Biochemist: How does a small protein grip an exposed strand edge, with its backbone hydrogen-bonding groups, beside a greasy helix and charged loops? That is the problem at this site on an NB-ARC domain-containing protein from Brassicaceae.

The target sequence: MDEDPLQILEKLLHLKSVVLRYRSFDGRKMVCSKGGFPQLCNLGISLLYDLEEWIVEEGSMPCLRTLSIWYCEKLEELPEGLKYITSLKELKITDKNKEWKTKLVPGGESYHKVQHIPSVQLHYRGEE

The starting 63-residue minibinder: DEIEEEEDSGGETLRLIRKDKNTVNVEITKKGKSISVEQDAPTPASIEELKKELKEAIKKIQN

Modelled complex:
């Protein structure tokens, strides 16, 4: 099943929360389009094992307050467009991959994407 | 939370839980894969419209 769920769901104008769970999408790329998800406050993405690329266009998710990413093993970069989502107050990433802790802190290569977010919680859940 | 509605059709399960007078959560599950959404749906008509929209959306996502 390769249809991008975010491209479909973003057209449902009244959604306030969306959570994609265990292999709900098996493709490699998702896109949040300009003007999409106009009322969305919470987005959760978990266990999308084949997801490699996530693009967020400027103007998408203008009201988003919380973003959670759990165990998306092949997703190596957060979308550049997160820097435009000034409403975002909390980002949670839980993963077995420790590189998020180096990329998203001051001095990290991706810090510019998240420096506006008051709460960034990076958790390693590898049995320790 | 008590499940207010549960529908089974074509290998899909739709579960609706009312969170408060305005807000409902709907979870759609097929073959162990689930998507949850939440929005305002204060009236029975708004619930039926949401369910219809989600069923059409999930066909595109999971088919």
């Amino acid at each position: 099943m390769d249809e991008d769920p975010l491209q479909i769901l973003e057209k449902l104008l009244h959604l306030k929360s969306v959570v994609l769970r265990y292999r709900s999408f098996d493709g490699r790329k998702m896109v949040c389009s300009k003007g999409g998800f106009p009322q969305l406050c919470n987005l959760g993405i978990s266990l999308l094992y084949d997801l490699e690329e996530w693009i967020v266009e400027e103007g998408s998710m203008p009201c988003l307050r919380t973003l959670s990413i759990w165990y998306c093993e092949k997703l190596e970069e957060l979308p550049e467009g997160l820097k435009y989502i000034t409403s975002l107050k909390e980002l949670k990433i839980t993963d077995k991959n420790k590189e998020w802790k180096t990329k998203l802190v001051p001095g990290g290569e991706s810090y510019h994407k998240v420096q506006h977010i008051p709460s960034v919680q990076l958790h390693y859940r590898g049995e320790e | 939370d008590e499940i207010e509605e549960e529908e089974d059709s074509g290998g899909e399960t739709l579960r609706l839980i009312r969170k408060d007078k305005n807000t409902v959560n709907v979870e759609i599950t097929k073959k162990g894969k689930s998507i949850s959404v939440e929005q305002d749906a204060p009236t029975p008509a708004s619930i039926e419209e949401l369910k219809k929209e989600l069923k059409e959306a999930i066909k595109k996502i999971q088919n």

Structural biologist: The binder pairs its fourth strand with that edge and lays its helix against the target's helix. All structures and binding effects here are model predictions, and experiments might show something different.

Biochemist: What do the binder mutations K33R and A57I do?

Structural biologist: The variant ranks better and becomes the baseline. Arg33 keeps lysine's salt bridge to target Asp26, though it lies near the positive target Arg23. On the helix, Ala57 only grazed target Ile8 and Leu9; Ile57 packs against both, while binder Ile61 lets go of them. Filling that hydrophobic patch may help, but either mutation could be responsible.

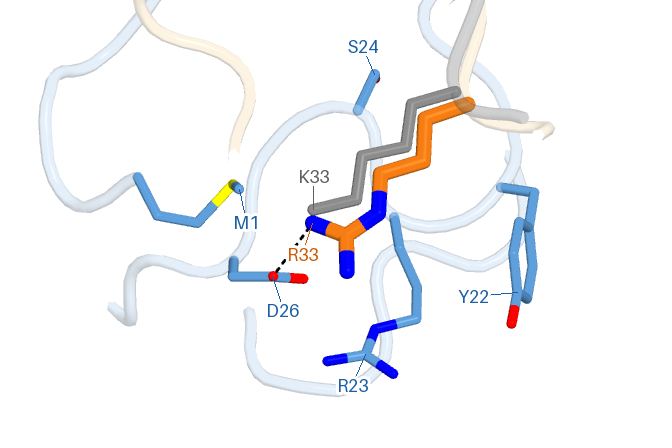
K33R near target Arg23 and Asp26, with the old side chain gray, the new one orange and target residues blue. Dashes in these pictures mark polar contacts in a single prediction; the text follows the consensus of the predictions, so the two can differ.

Biochemist: And T23I with D40L?

Structural biologist: They are predicted to be tolerated, with no gain, so the baseline stays. Binder position 23 makes no lasting contact either way. Leu40 trades a salt bridge with target Lys16 for packing against it, apparently an even exchange.

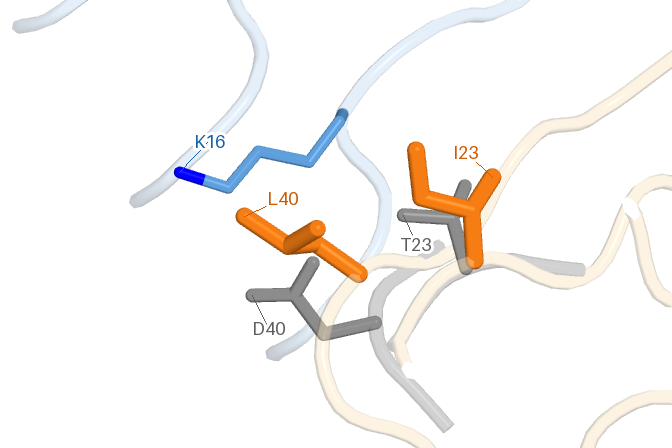
D40L and T23I, with target Lys16.

Biochemist: What about I35T, E38N and L50A?

Structural biologist: That variant ranks far worse, with no reliable binding pose. Ile35 packed against target Leu20 and Ser24, Glu38 paired with the target's backbone, and Leu50 brushed target Leu15. Polar threonine may cover Leu20 poorly, and alanine could loosen the binder's core.

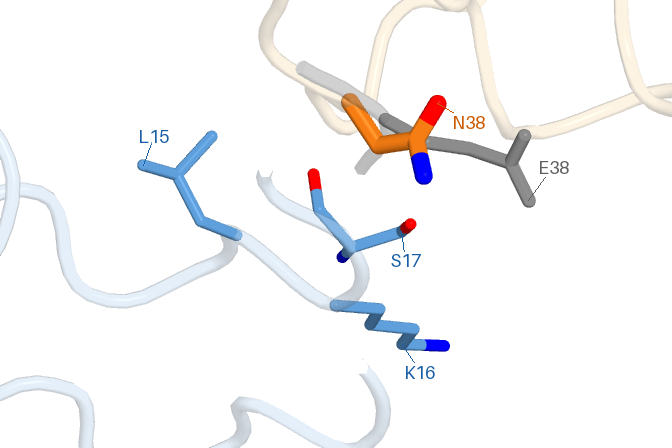
E38N beside target Leu15, Lys16 and Ser17.

Biochemist: How do E38D, E49K and Q62T fare?

Structural biologist: The modelled interaction gets stronger, and all three carry forward. Asp38 keeps the backbone bonds to target Lys16 and Ser17. Lys49 reaches target Leu12, which Glu49 did not, and Thr62 loses a faint touch on target Met1. Binder Val37 gains target Val18, and Asp40 swaps its salt bridge for a backbone bond to target His14. Longer strand pairing may explain the gain.

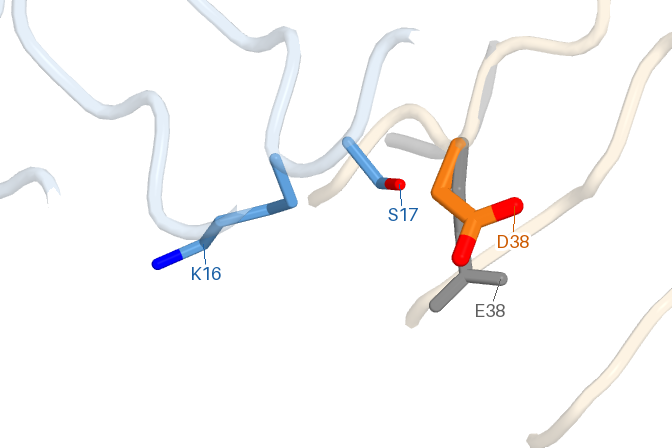
E38D with target Lys16 and Ser17.

Biochemist: What happens with R33I, S34T, V37I and I57M?

Structural biologist: They are predicted to be very damaging. The strand slips by two residues: Ile33 takes Ile35's place on target Leu20 and Ser24, and Thr34 pairs with target Val19 instead of Arg21. Ile37 shifts toward target His14, and Met57 leaves the Ile8 patch for target Leu12.

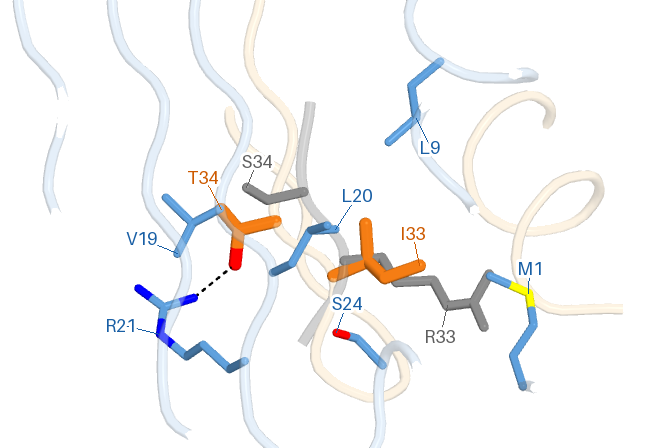
R33I and S34T near target Val19, Leu20 and Arg21, with the old binder laid onto the new pose.

Biochemist: And R33E, S36K and L54G?

Structural biologist: They are far inferior by the score, and the placement is uncertain. Glu33 would put a negative charge by target Asp26, and Lys36 a positive one near target Arg21. Gly54 probably destabilizes the binder's helix.

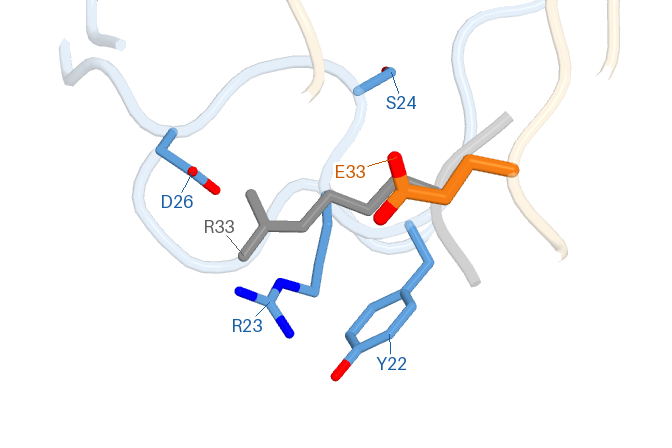
R33E with target Arg23 and Asp26.

Biochemist: What comes of S34D with D38Y?

Structural biologist: The pair is expected to hurt badly, and no dependable complex emerges. Both positions made backbone bonds to the target's strand. Aspartate may disturb the pairing at 34, or tyrosine may be too bulky at 38.

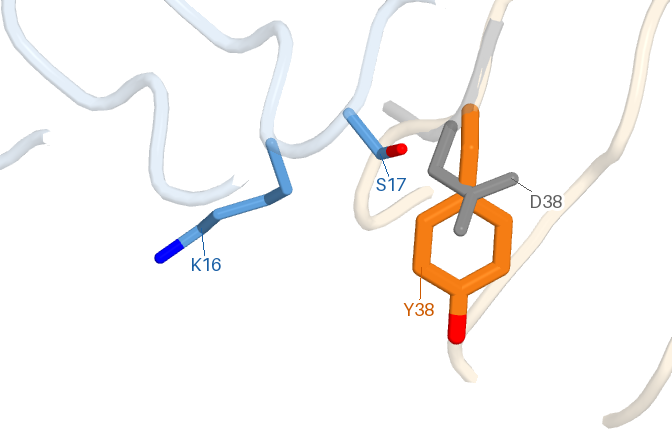
D38Y beside target Lys16 and Ser17.

Biochemist: How about R33L, D38S, K49R and E53R?

Structural biologist: The modelled interaction gets much weaker, in a different pose. Leu33 moves onto target Leu20, Ser38 loses the backbone pairing, Arg49 leaves target Leu12, and Arg53 only skims it. As with isoleucine, a greasy residue at 33 may draw the strand out of register.

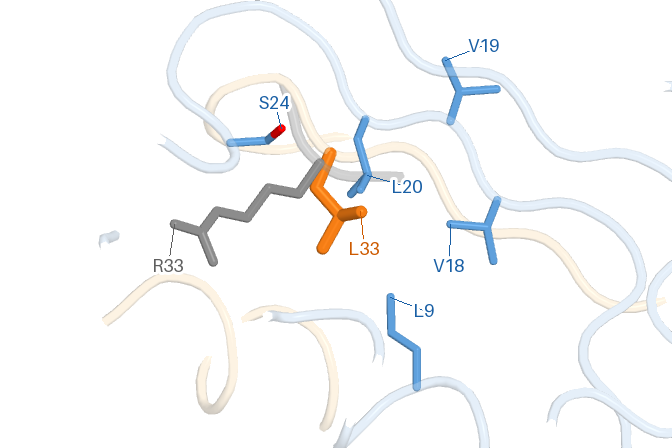
R33L near target Leu20 and Ser24, with the old binder laid onto the new pose.

Biochemist: What do G32I and S34I give?

Structural biologist: A far worse rank, without a trustworthy pose. Gly32 scarcely met target Tyr22, but its loop may need glycine's flexibility to position the strand. Ile34 also adds bulk where serine paired with target Arg21.

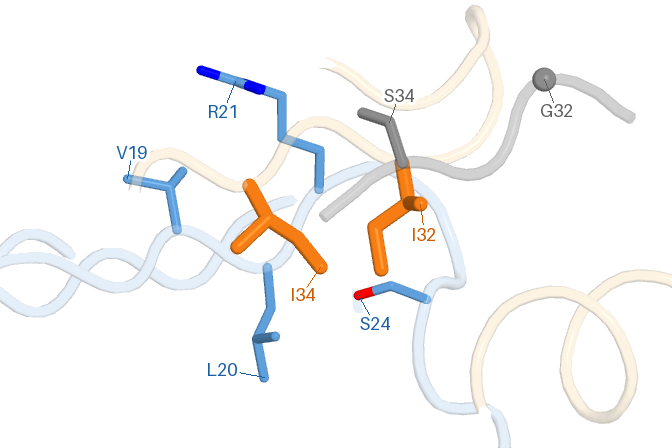
S34I and G32I near target Leu20 and Arg21, with the variant laid onto the earlier pose.

Biochemist: Suppose we take S34Y, I35F, V37I and K49E.

Structural biologist: These are predicted to be severely damaging, leaving the pose unresolved. Three strand residues grow, possibly crowding the fit against target Leu15, Val18 and Leu20. Glu49 also replaces the lysine that reached target Leu12.

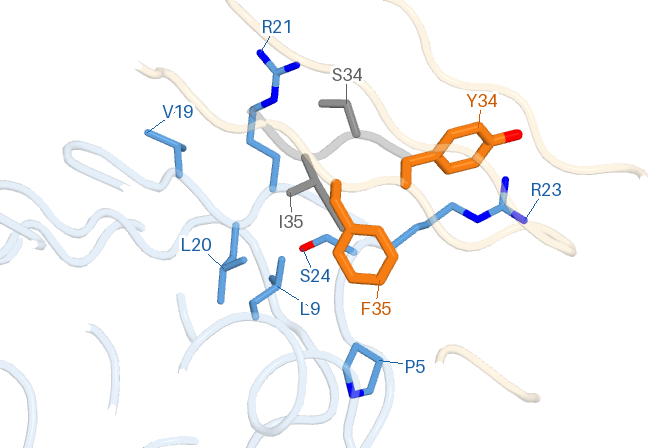
S34Y and I35F with target Leu20, Arg21 and Ser24.

Biochemist: And D1N, D8E, D40L and I61V?

Structural biologist: This variant is superior by the score and becomes the baseline. Binder positions 1 and 8 stay off the target. Leu40 keeps the backbone bond to target His14 and the packing on Lys16, and Val61 still meets target Ser24. These contacts don't explain the gain, though Asp40 no longer had a salt bridge to lose.

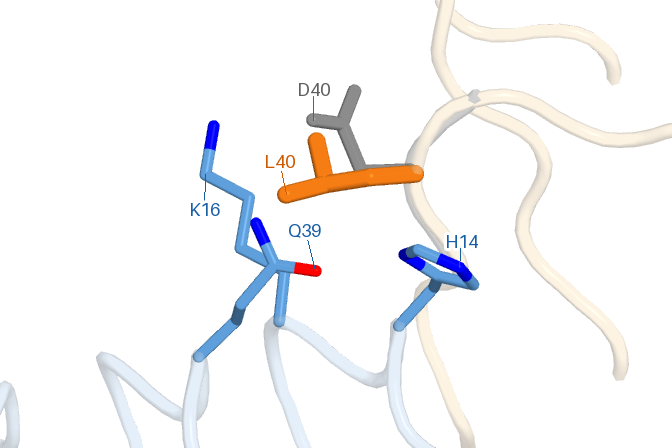
D40L with target His14 and Lys16.

Biochemist: What about R33H, E53D, I57L and K60Q?

Structural biologist: The variant ranks much worse. Asp53 and Leu57 keep their predecessors' contacts, and His33 still bonds to the target's loop backbone. But His33 loses the salt bridge to target Asp26, and Gln60 reduces one with target Glu3 to a hydrogen bond. Those lost charge pairs are a plausible cause.

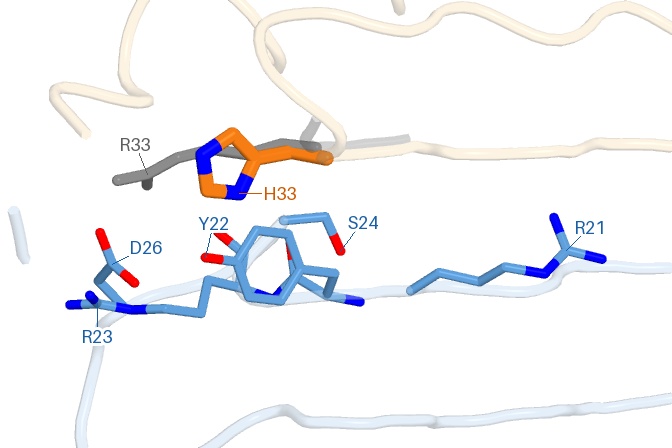
R33H with target Tyr22, Arg23 and Asp26.

Biochemist: What do E53A and V61A do?

Structural biologist: The modelled interaction is essentially unchanged, and neither is kept. Ala53 only grazes target Ile8, where glutamate packed, and Ala61 still reaches target Ser24. Neither position seems to need a large side chain.

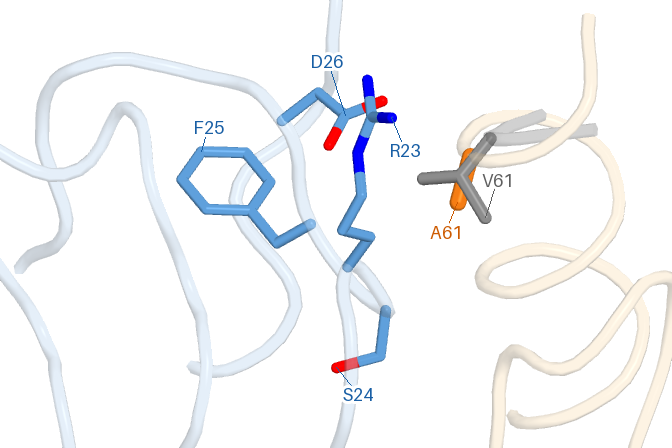
V61A near target Ser24 and Phe25.

Biochemist: And R33D, S34Y, S36M and L50D?

Structural biologist: They are expected to hurt greatly, and the binder has no credible placement. Asp33 could repel target Asp26, two backbone-pairing serines become bulky, and Asp50 may bury a charge beside target Leu12 and Leu15.

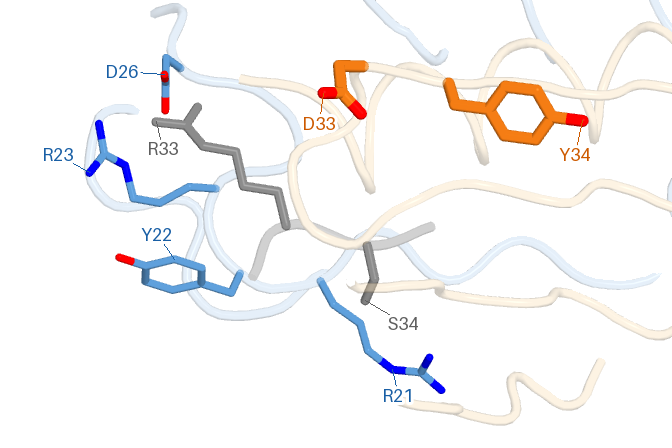
R33D and S34Y near target Arg21 and Asp26, with the variant laid onto the earlier pose.

Biochemist: How do V37N, D38N, L50I and E53K compare?

Structural biologist: They are markedly inferior by the score, with no settled pose. Asn37 would bring a polar amide against target Leu15 and Val18, where valine packed, and Asn38 removes a negative charge near target Lys16. The helix mutations may also contribute.

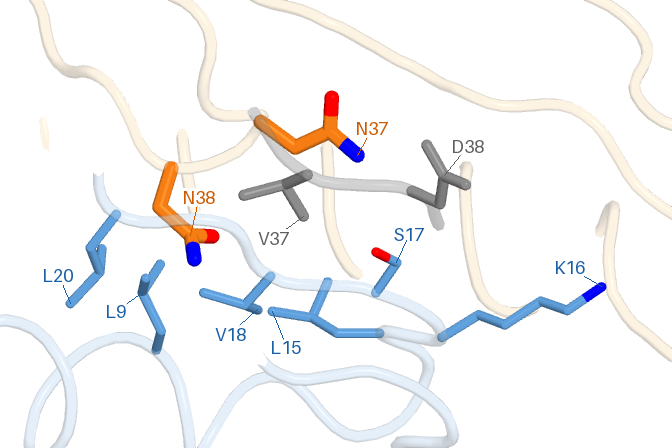
D38N and V37N near target Leu15, Lys16 and Val18, with the variant laid onto the earlier pose.

Biochemist: What about T23I, I35V and E53A?

Structural biologist: They rank about level with the baseline, which stays. Val35 loses target Ser24 but still covers Leu20, suggesting that this hydrophobic contact matters more. Ile23 now touches target Lys16, and binder Glu56 packs on target Ile8 as Ala53 withdraws.

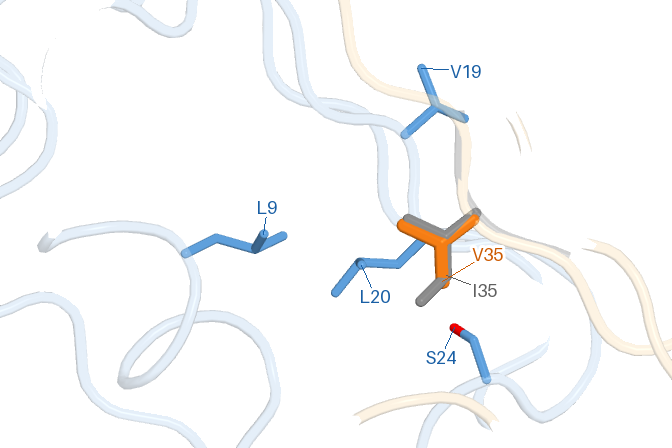
I35V with target Leu20 and Ser24.

Biochemist: And V26I, Q39V and S46T?

Structural biologist: The modelled interaction gets weaker. Binder positions 26 and 46 remain off the interface. Gln39 lay against target His14 and Leu15, while the shorter Val39 reaches only His14. That may be the cost, although binder Leu50 picks up Leu15.

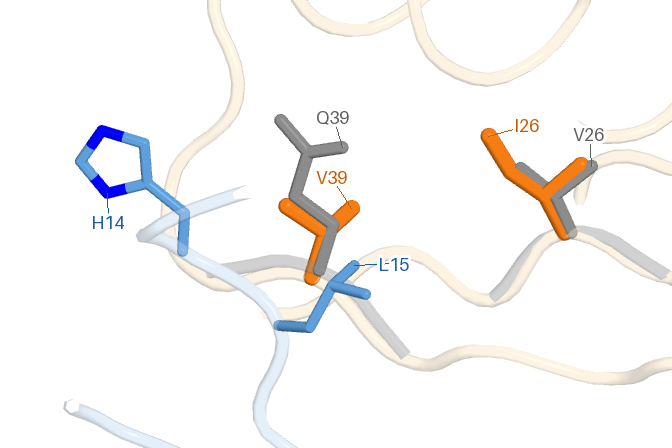
Q39V and V26I, with target His14 and Leu15.

Biochemist: What follows from V37G, Q39H and L40Y?

Structural biologist: The variant ranks far worse. His39 adds a contact with target Leu12, but Tyr40 stops packing on target Lys16, and Gly37 gives up valine's packing on target Leu15 and Val18. Binder Glu27 also loses its salt bridge to target Arg21. Glycine probably leaves a cavity and loosens the strand.

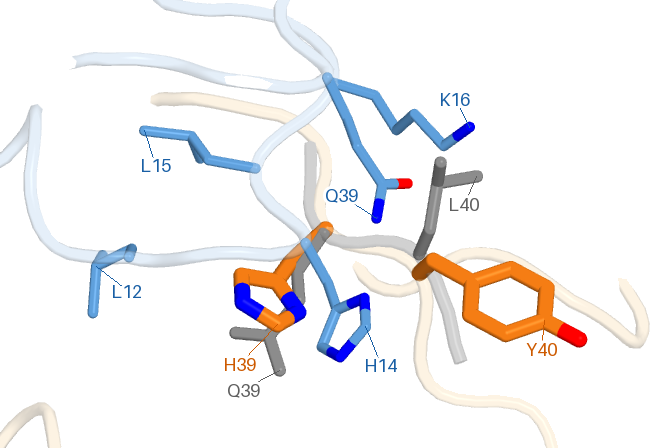
Q39H and L40Y with target His14, Leu15 and Lys16.

Biochemist: Which design comes out best overall?

Structural biologist: The one carrying D1N, D8E, K33R, E38D, D40L, E49K, A57I, I61V and Q62T. It ranks far better than the start, with a confidently predicted interface.

Its sequence: NEIEEEEESGGETLRLIRKDKNTVNVEITKKGRSISVDQLAPTPASIEKLKKELKEIIKKVTN

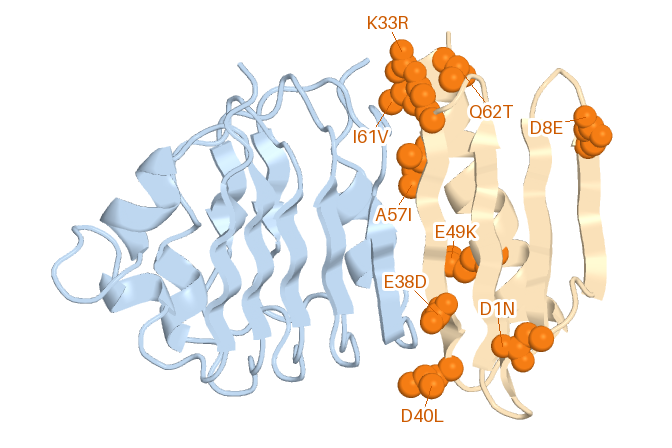
The final complex, with the target pale blue, the binder pale orange and side chains differing from the start as orange spheres.

Biochemist: So what does this target want from a binder?

Structural biologist: The predictions favor a strand held in register by backbone bonds from binder positions 34, 36, 38 and 40, with serines at the first two and an acidic residue at 38. Between them, they favor isoleucine or valine at 35 over target Leu20, valine at 37 over target Leu15 and Val18, and glutamine at 39. On the helix, Ile57 covers target Pro5, Ile8 and Leu9 and Lys49 reaches target Leu12, while 53 and 61 tolerate alanine. Binder Glu27, Arg33 and Lys60 meet opposite charges on target Arg21, Asp26 and Glu3.

Since mutations came in groups, each preference is an inference. The predictions argue against greasy or acidic residues at 33, bulk at 34 and 36, polar residues at 35 or 37, and glycine within the strand or helix.